How single-residue changes play out in a nanobody against a LacI-like Kuravirus protein

The target is a LacI family transcriptional regulator-like protein from Kuravirus, possibly one domain of a longer chain, and the binder is a 121-residue nanobody. All structures and all binding outcomes here are computed, not measured, so whether any of these designs really binds is unknown.

Target sequence: MLRKRLGEDNISMKYYLIEYKSRFWTDAYNVVASCKKEVVDGENPIEATQKLEQSCKDAGCSYELIDIKEVS

Starting nanobody: QVQLVESGGRLVQTGGSLRLSCAASGDTSSIRIMGWFRQAPGKEREFVAAITTISGNTYYADSVAGRFTISRDNAKNTVALQMNSLKPEDTAIYYCAAISSTLYRGAELYWGQGTQVTVSS

A model of the two together, with the target as the first chain:
């Protein structure tokens, strides 16, 4: 077993293909959801999901996670 | 709302095995990922393992790969962590985690209260 060094930056970053629905306004009265897939890096799938959610919030949209798959 | 309840934490000797369980209740149909994190005294909470609910993909931290196995009972909304070849370094509070996601609310991360695992040398 490899011993984890104290204070080491993680070196186990991975890439995840996230399948999700995104919701955005097309005008003042209408919202549309579209199905998307995006590759996001992360140490684990939960971190990758949180990164994508933050990116959607920063862009003014929300997302519904459907599935996530490591793609190396 | 999702509620997560862990069970199974106890004292074991080095080299031993232990199985943790986490039961989800509430709005469980929207859960997309279930998993485990752990927090040892004086350290930050760290990822242990996760399983996706649609495709059943599993993921492990390097420190536990080959020793721990995550599994899910689809009919019961439970996830289990089988921990083999335990080491003193595995001593921590283990937390169940779930990502629940709907189009309206985005992705929400829920935590259980934790269960203590202590591995004596």
């Amino acid at each position: 077993m490899l011993r984890k060094r104290l204070g080491e930056d993680n070196i186990s970053m991975k890439y995840y293909l996230i399948e999700y629905k995104s919701r955005f306004w097309t005008d003042a009265y209408n919202v549309v959801a579209s199905c998307k897939k995006e590759v996001v890096d992360g140490e684990n799938p939960i971190e990758a999901t949180q990164k994508l959610e933050q990116s959607c919030k920063d862009a003014g949209c929300s997302y519904e996670l459907i599935d996530i798959k490591e793609v190396s | 709302q999702v509620q997560l309840v862990e069970s199974g934490g106890r004292l074991v000797q080095t080299g031993g095995s232990l199985r943790l369980s986490c039961a989800a209740s509430g709005d469980t149909s929207s859960i997309r990922i279930m998993g485990w994190f752990r927090q040892a005294p004086g350290k930050e909470r760290e990822f242990v393992a996760a399983i996706t609910t649609i495709s059943g993909n599993t993921y492990y931290a390097d420190s536990v790969a080959g020793r721990f196995t995550i599994s899910r009972d689809n009919a019961k909304n439970t996830v289990a962590l089988q921990m083999n070849s335990l080491k003193p370094e595995d001593t921590a509070i283990y937390y169940c985690a779930a990502i629940s996601s709907t189009l309206y609310r985005g992705a929400e991360l829920y935590w259980g209260q934790g269960t203590q695992v202590t591995v004596s040398s």

Residues are numbered straight along each chain, not by an antibody scheme.

The site on the target combines a helix (P45, I46, T49, Q50, E53), strands carrying many charges (K14, E19, K21, E64, D67, K69, E70, with L65, I66 and I68 among them) and nearby loops (R23, A33, N44, S62, Y63). In the starting model, binder I33, F37, I99 and L109 gather around target I46, the greasy center. Binder R32 forms a salt bridge with target E64, and S101 hydrogen-bonds to the backbone of L65. In CDR2, S55 hydrogen-bonds to D67, I54 lies against D67, and Y59 covers Y16, P45 and E70. L103, in CDR3, reaches K21, R23 and E64.

Each variant below is made from the best design so far and compared with it.

1. L109W. This variant is a far poorer predicted binder than the starting design, which remains the best design so far. L109 sits in CDR3 of the binder, where its side chain rests against target I46. With tryptophan there, the model no longer settles on a way for the two proteins to dock, so there are no new contacts to read. A likely reason is size: the bulky double ring may not fit where leucine did.

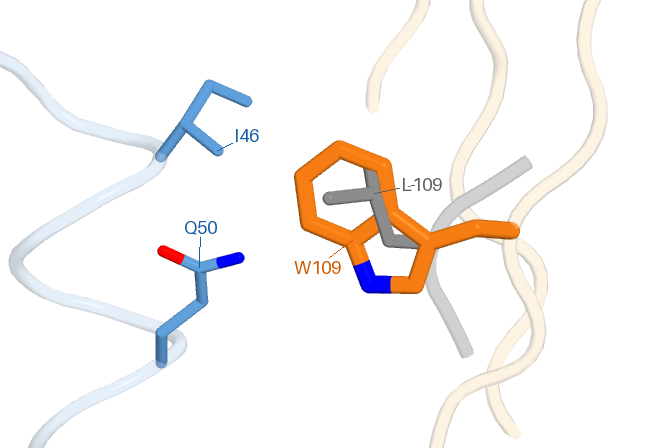
L109W in the binder, with the old side chain gray, the new one orange, and target residues I46 and Q50 blue. Dashes in these pictures mark polar contacts in a single prediction; some don't hold up in repeat predictions, and the text doesn't count them.

2. T52L/S55T/T102S. The result is a far poorer predicted binder, and the best design so far does not change. T52 and S55 are in CDR2, near target D67; S55 hydrogen-bonds to it, while T52 only grazes D67 and I68. T102, in CDR3, lies loosely by Y63 and E64. The docked arrangement is lost in the model. Leucine at 52 puts a greasy side chain beside a charged residue, which may hurt, but the three changes came together and none can be blamed alone.

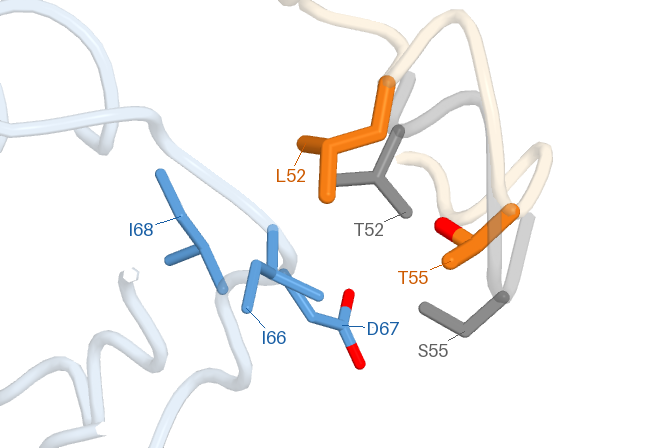
T52L and S55T in binder CDR2, with target residues I66, D67 and I68.

3. R32G/Y59S/S101T. As a predicted binder this variant is poorer, so none of its changes is kept. R32, in CDR1, loses its salt bridge with target E64, and glycine there only brushes L65. S59 still touches P45 and hydrogen-bonds to E70, but no longer covers Y16. T101 keeps the hydrogen bond to the backbone of L65 and adds contact with Y63. Binder T52 also gains a hydrogen bond to D67. The missing charge pair at E64 is the plainest candidate for the drop, though the variant doesn't isolate it.

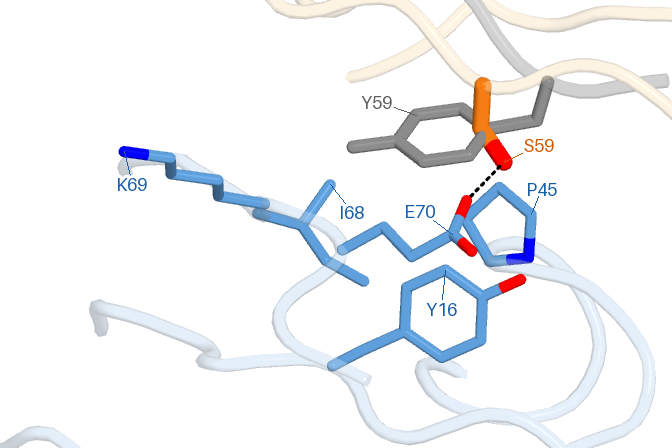
Y59S in binder CDR2, with target residues Y16, P45, I68, K69 and E70.

4. T52K. This single change makes a far poorer predicted binder, and the best design so far stands. T52 lies close to target D67 and I68 without holding either firmly. Lysine is positive and D67 negative, so charge alone would suggest a gain, yet the model finds no dependable docked position. The contacts don't explain why; the much longer side chain may simply be too large for this spot.

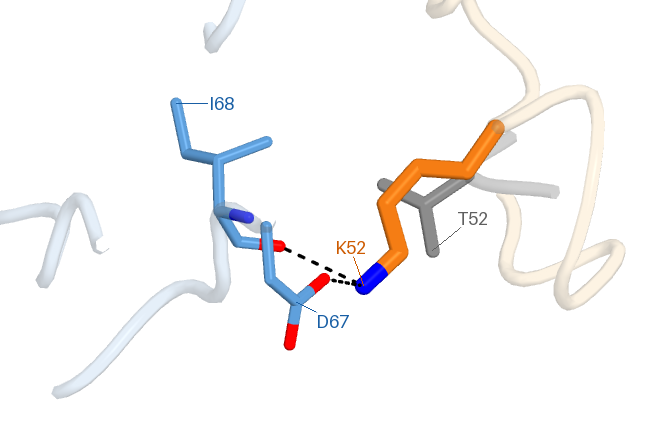
T52K in binder CDR2, with target residues D67 and I68.

5. A97L. Here the variant is about as good a predicted binder as the best design so far, which is kept. A97, at the base of CDR3, sits at the edge of target I46. Leucine reaches I46 properly, but binder L109 then loses its own contact with that residue. T52 picks up a hydrogen bond to D67. The even result probably reflects one greasy contact on I46 replacing another.

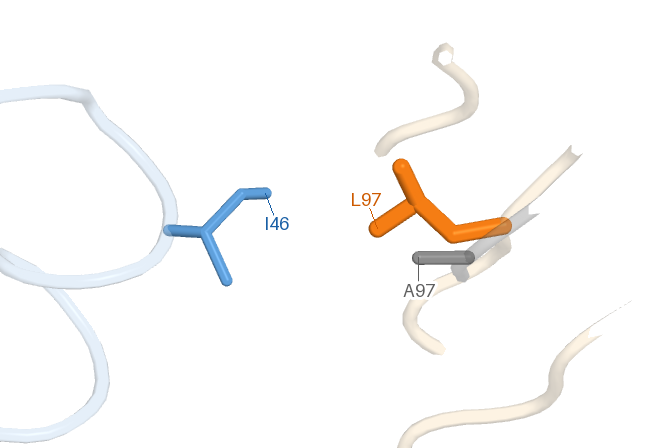
A97L in binder CDR3, with target residue I46.

6. L109G. The variant is a far poorer predicted binder, so L109 stays. This is the CDR3 leucine that rests against target I46, and glycine removes its side chain entirely. The model again fails to hold a docked arrangement. The probable reason is an unfilled gap next to I46, where a greasy side chain had been.

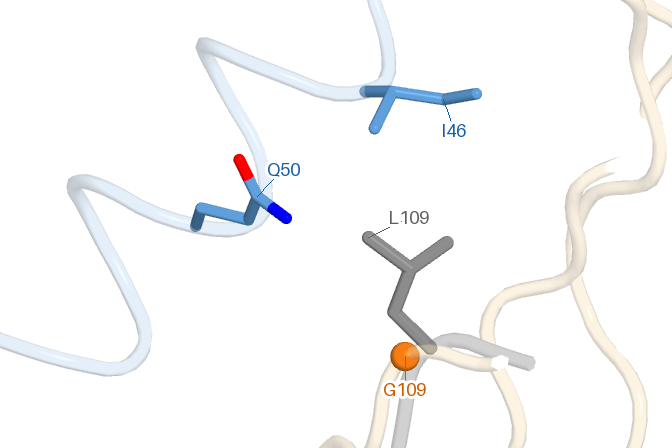
L109G in binder CDR3, with target residues I46 and Q50.

7. I99L/S101R/A107Y. Together these give a far poorer predicted binder, and the best design so far carries on unchanged. All three sit in CDR3: I99 against target I46 and T49, S101 hydrogen-bonded to the backbone of L65, and A107 against Y63. No reliable docking survives in the model. Two small side chains become large ones at once, which may crowd the loop, but the variant cannot say which change matters most.

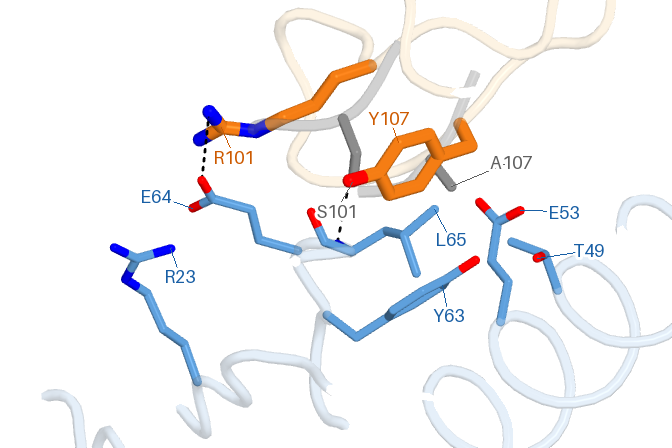
S101R and A107Y in binder CDR3, with target residues R23, T49, E53, Y63, E64 and L65.

8. S101R/L103Y/Y104R. This variant is a poorer predicted binder, and its changes are dropped. R101 forms a salt bridge with target E64, but binder R32 loses its own salt bridge to that same residue. L103 had touched K21, R23 and E64, with backbone hydrogen bonds to R23 and E64; Y103 has only light contact with S62 and Y63. R104 moves from the neighborhood of R23 to that of S62. Losing leucine's broad contact probably contributes, though the three changes are not separated.

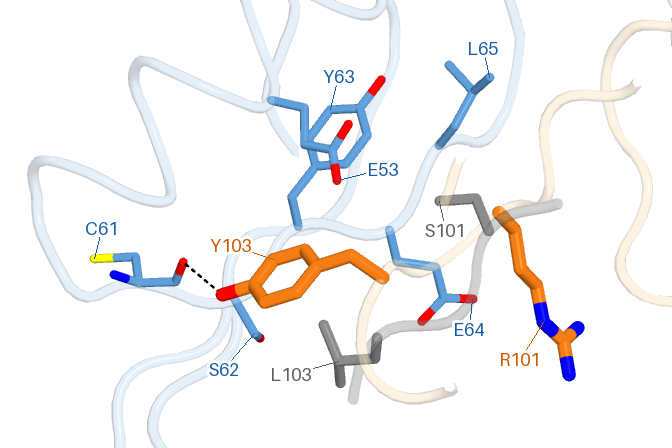
S101R and L103Y in binder CDR3, the old binder laid onto the new pose, with target residues E53, C61, S62, Y63, E64 and L65.

9. G106K. A poorer predicted binder results, so glycine remains at 106. This CDR3 position sits lightly beside target E53 and Y63. The new lysine ends up close to target K57, and the backbone of binder L103 loses its hydrogen bond to E64. Two positive charges near each other repel, which is the likely cost here.

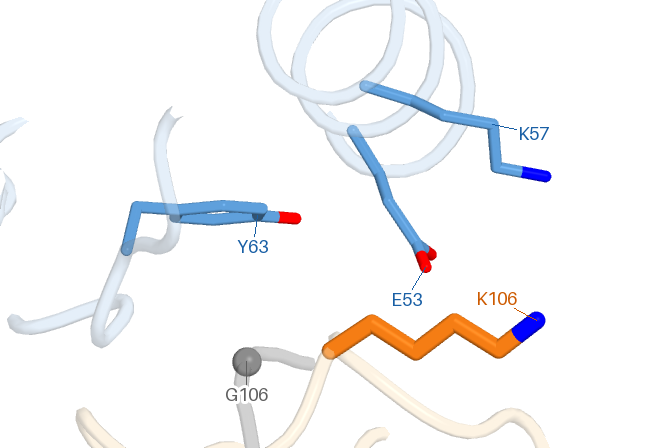
G106K in binder CDR3, with target residues E53, K57 and Y63.

10. A50G/T52L/L103I. The combination is a far poorer predicted binder, leaving the best design so far in place. A50 and T52 belong to CDR2, near target P45 and near D67 and I68 respectively. L103 is the CDR3 leucine lying across K21, R23 and E64. No trustworthy docked position remains. Leucine at 52 again places a greasy group by charged D67, a possible problem, but it comes with two other changes and the cause stays open.

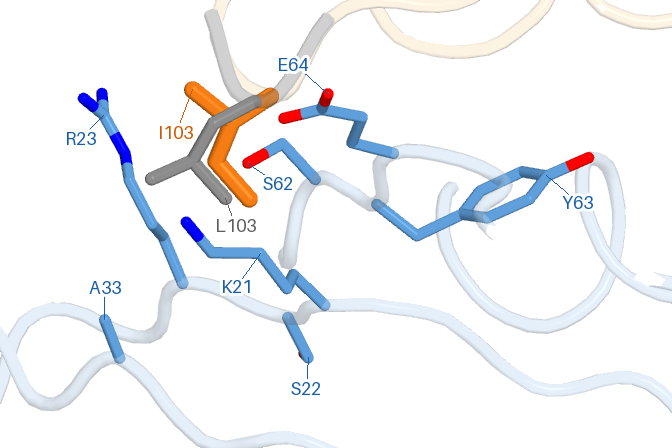
L103I in binder CDR3, with target residues K21, S22, R23, A33, S62, Y63 and E64.

11. I54R/Y104T/L109T. This is a far poorer predicted binder, and nothing is carried forward. The model does dock it. R54, in CDR2, shifts from target D67 to I66, and T104 stays loosely near R23. T109 loses I46 and only grazes Q50, while binder I33 also lets go of I46. T52 gains a hydrogen bond to D67, and A107 gains contact with E53. The weakened greasy center around I46 is the likeliest reason, since threonine is smaller and more polar than leucine, but the changes are not tested apart.

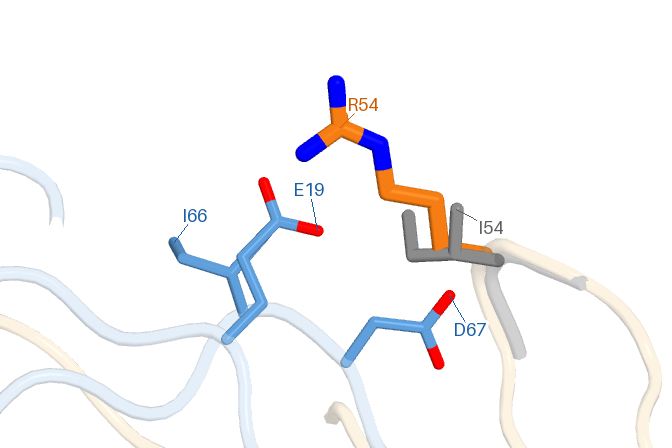
I54R in binder CDR2, with target residues E19, I66 and D67.

12. S101R. Alone, this change gives a poorer predicted binder, so S101 is retained. Serine's hydrogen bond to the backbone of target L65 disappears. R101 makes a salt bridge with E64, but R32 loses the one it had there, and L103's backbone hydrogen bond to E64 goes too. The inference is that a second arginine competes for one acidic partner instead of adding a new attraction.

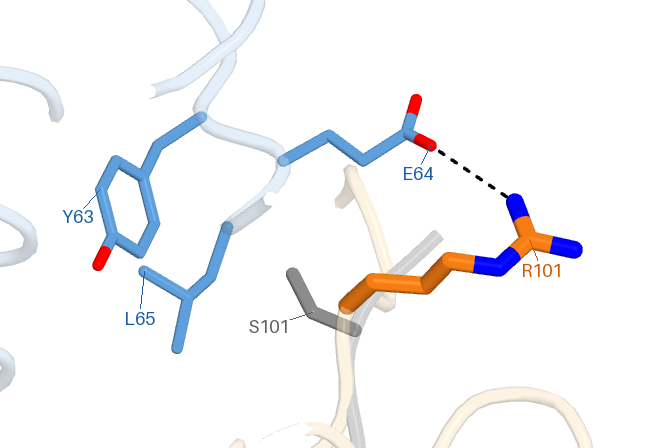
S101R in binder CDR3, with target residues Y63, E64 and L65.

13. I33L/I54R/Y104H. This variant is a better predicted binder and becomes the best design so far, with all three changes carried forward. L33, in CDR1, holds target I46 and adds P45 while giving up L65 and I68. R54 lies against D67, as isoleucine did, and H104 hydrogen-bonds to R23. Binder T52 now hydrogen-bonds to D67 and touches I68. Arginine's positive charge near D67 plausibly helps, but credit belongs to the three changes jointly.

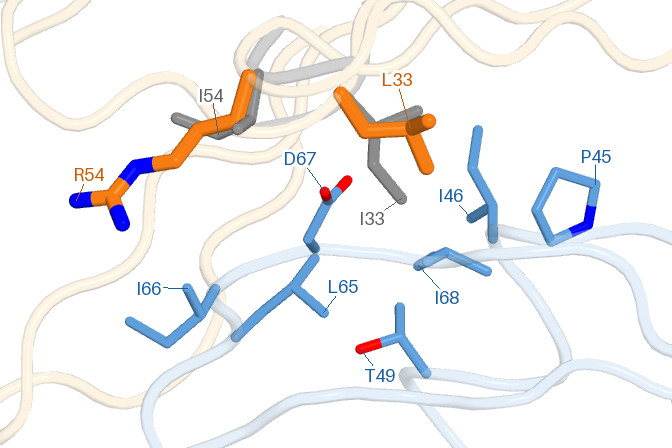
I33L and I54R in the binder, with target residues P45, I46, T49, L65, I66, D67 and I68.

14. H104E. With this change the variant is a better predicted binder, and E104 joins the best design so far. H104, in CDR3, had a hydrogen bond to target R23; E104 keeps no lasting contact with the target. The contacts therefore don't explain the gain. A negative charge in the general area of positive R23 may still help at a distance, but that is only an inference.

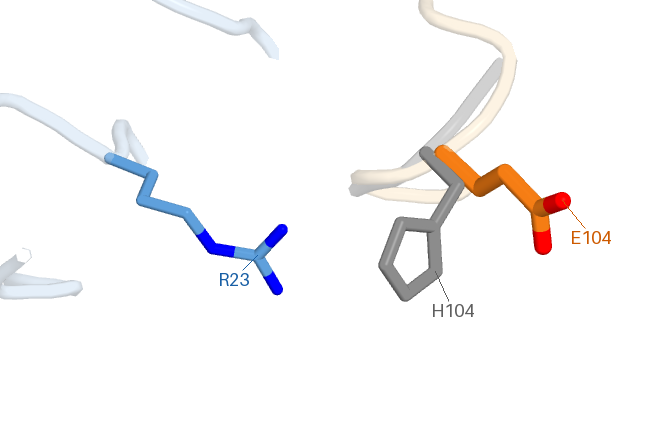
H104E in binder CDR3, with target residue R23.

15. L109I. The variant is about as good a predicted binder as the best design so far, which keeps its leucine. I109 has only light contact with target I46 and Q50, while framework residue F47 of the binder moves onto I46. Isoleucine is as greasy as leucine and similar in size, which probably explains why so little changes.

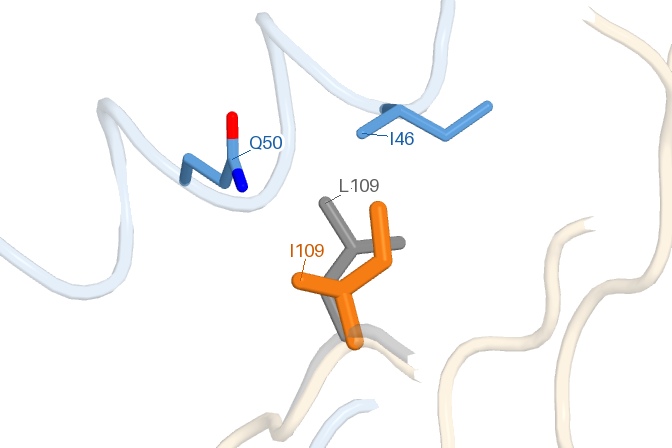
L109I in binder CDR3, with target residues I46 and Q50.

16. Y59V. This makes a better predicted binder, and V59 is carried into the new best design so far. Y59, in CDR2, had covered target Y16, P45, I68 and E70 and hydrogen-bonded to the backbone of the 68–70 strand. V59 keeps only Y16 and P45. Elsewhere, N57 gains K69 and L103 gains A33, while L33 lets go of P45. A compact greasy side chain may suit Y16 and P45, yet so many contacts are lost that the list doesn't fully account for the gain.

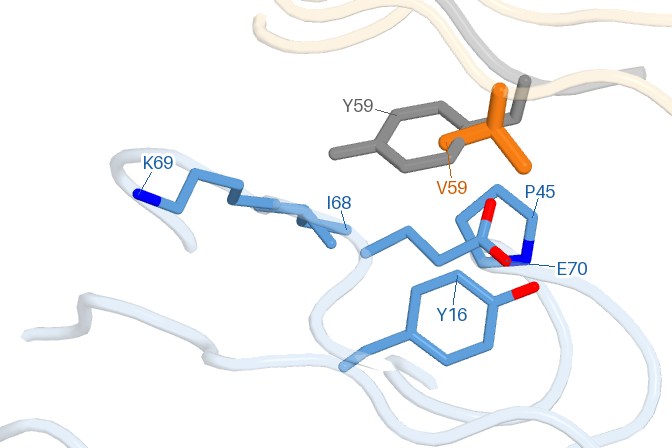
Y59V in binder CDR2, with target residues Y16, P45, I68, K69 and E70.

17. L33P. The outcome is a far poorer predicted binder, so L33 is kept. This CDR1 leucine rests on target I46. With proline, the model loses any consistent docked arrangement. Proline is rigid and shorter in reach than leucine, so it probably disturbs the loop and fills the space by I46 less well.

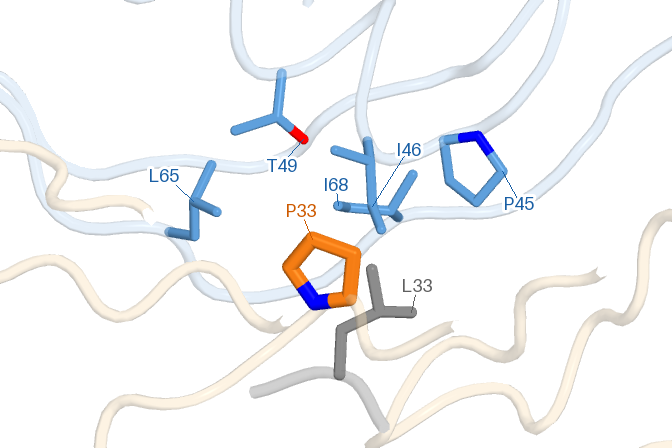
L33P in binder CDR1, with target residues P45, I46, T49, L65 and I68.

The overall best is the design reached with Y59V. It differs from the start by I33L, I54R, Y59V and Y104E, and is a far better predicted binder than the starting nanobody.

Final nanobody: QVQLVESGGRLVQTGGSLRLSCAASGDTSSIRLMGWFRQAPGKEREFVAAITTRSGNTVYADSVAGRFTISRDNAKNTVALQMNSLKPEDTAIYYCAAISSTLERGAELYWGQGTQVTVSS

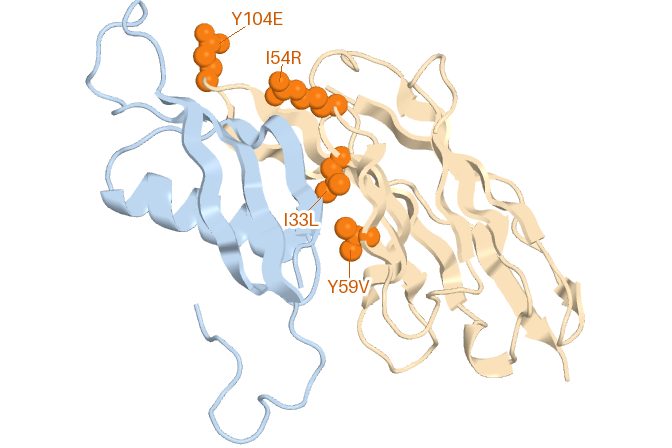
The whole final complex, with the target pale blue, the binder pale orange, and the side chains that differ from the start shown as orange spheres.

What this target wants from a binder, as far as the predictions go, is first a greasy cluster around I46. Binder L33, F37, I99 and L109 supply it. Position 109 favors a mid-sized greasy side chain: leucine and isoleucine do about equally well, while tryptophan and glycine each fare far worse. At 33, leucine is favored over proline.

Next come the charges. R32 pairs with target E64, and S101 hydrogen-bonds to the backbone of L65; the predictions favor leaving that pair alone, because arginine at 101 takes over E64 at R32's expense. R54 finishes in a salt bridge with E19, though its arrival was never tested alone. Near D67, the small hydroxyl side chains of T52 and S55 both hydrogen-bond to the target. Lysine at 52 is strongly disfavored, and leucine there appears only in failing combinations.

At 59, valine against Y16 and P45 is favored over tyrosine. L103 spans K21, R23, A33, S62 and E64, and both variants that replaced it did worse, always alongside other changes. At 104, near R23, glutamate is favored over histidine for reasons the contacts leave unclear. Finally, avoid adding positive charge at 106, close to target K57.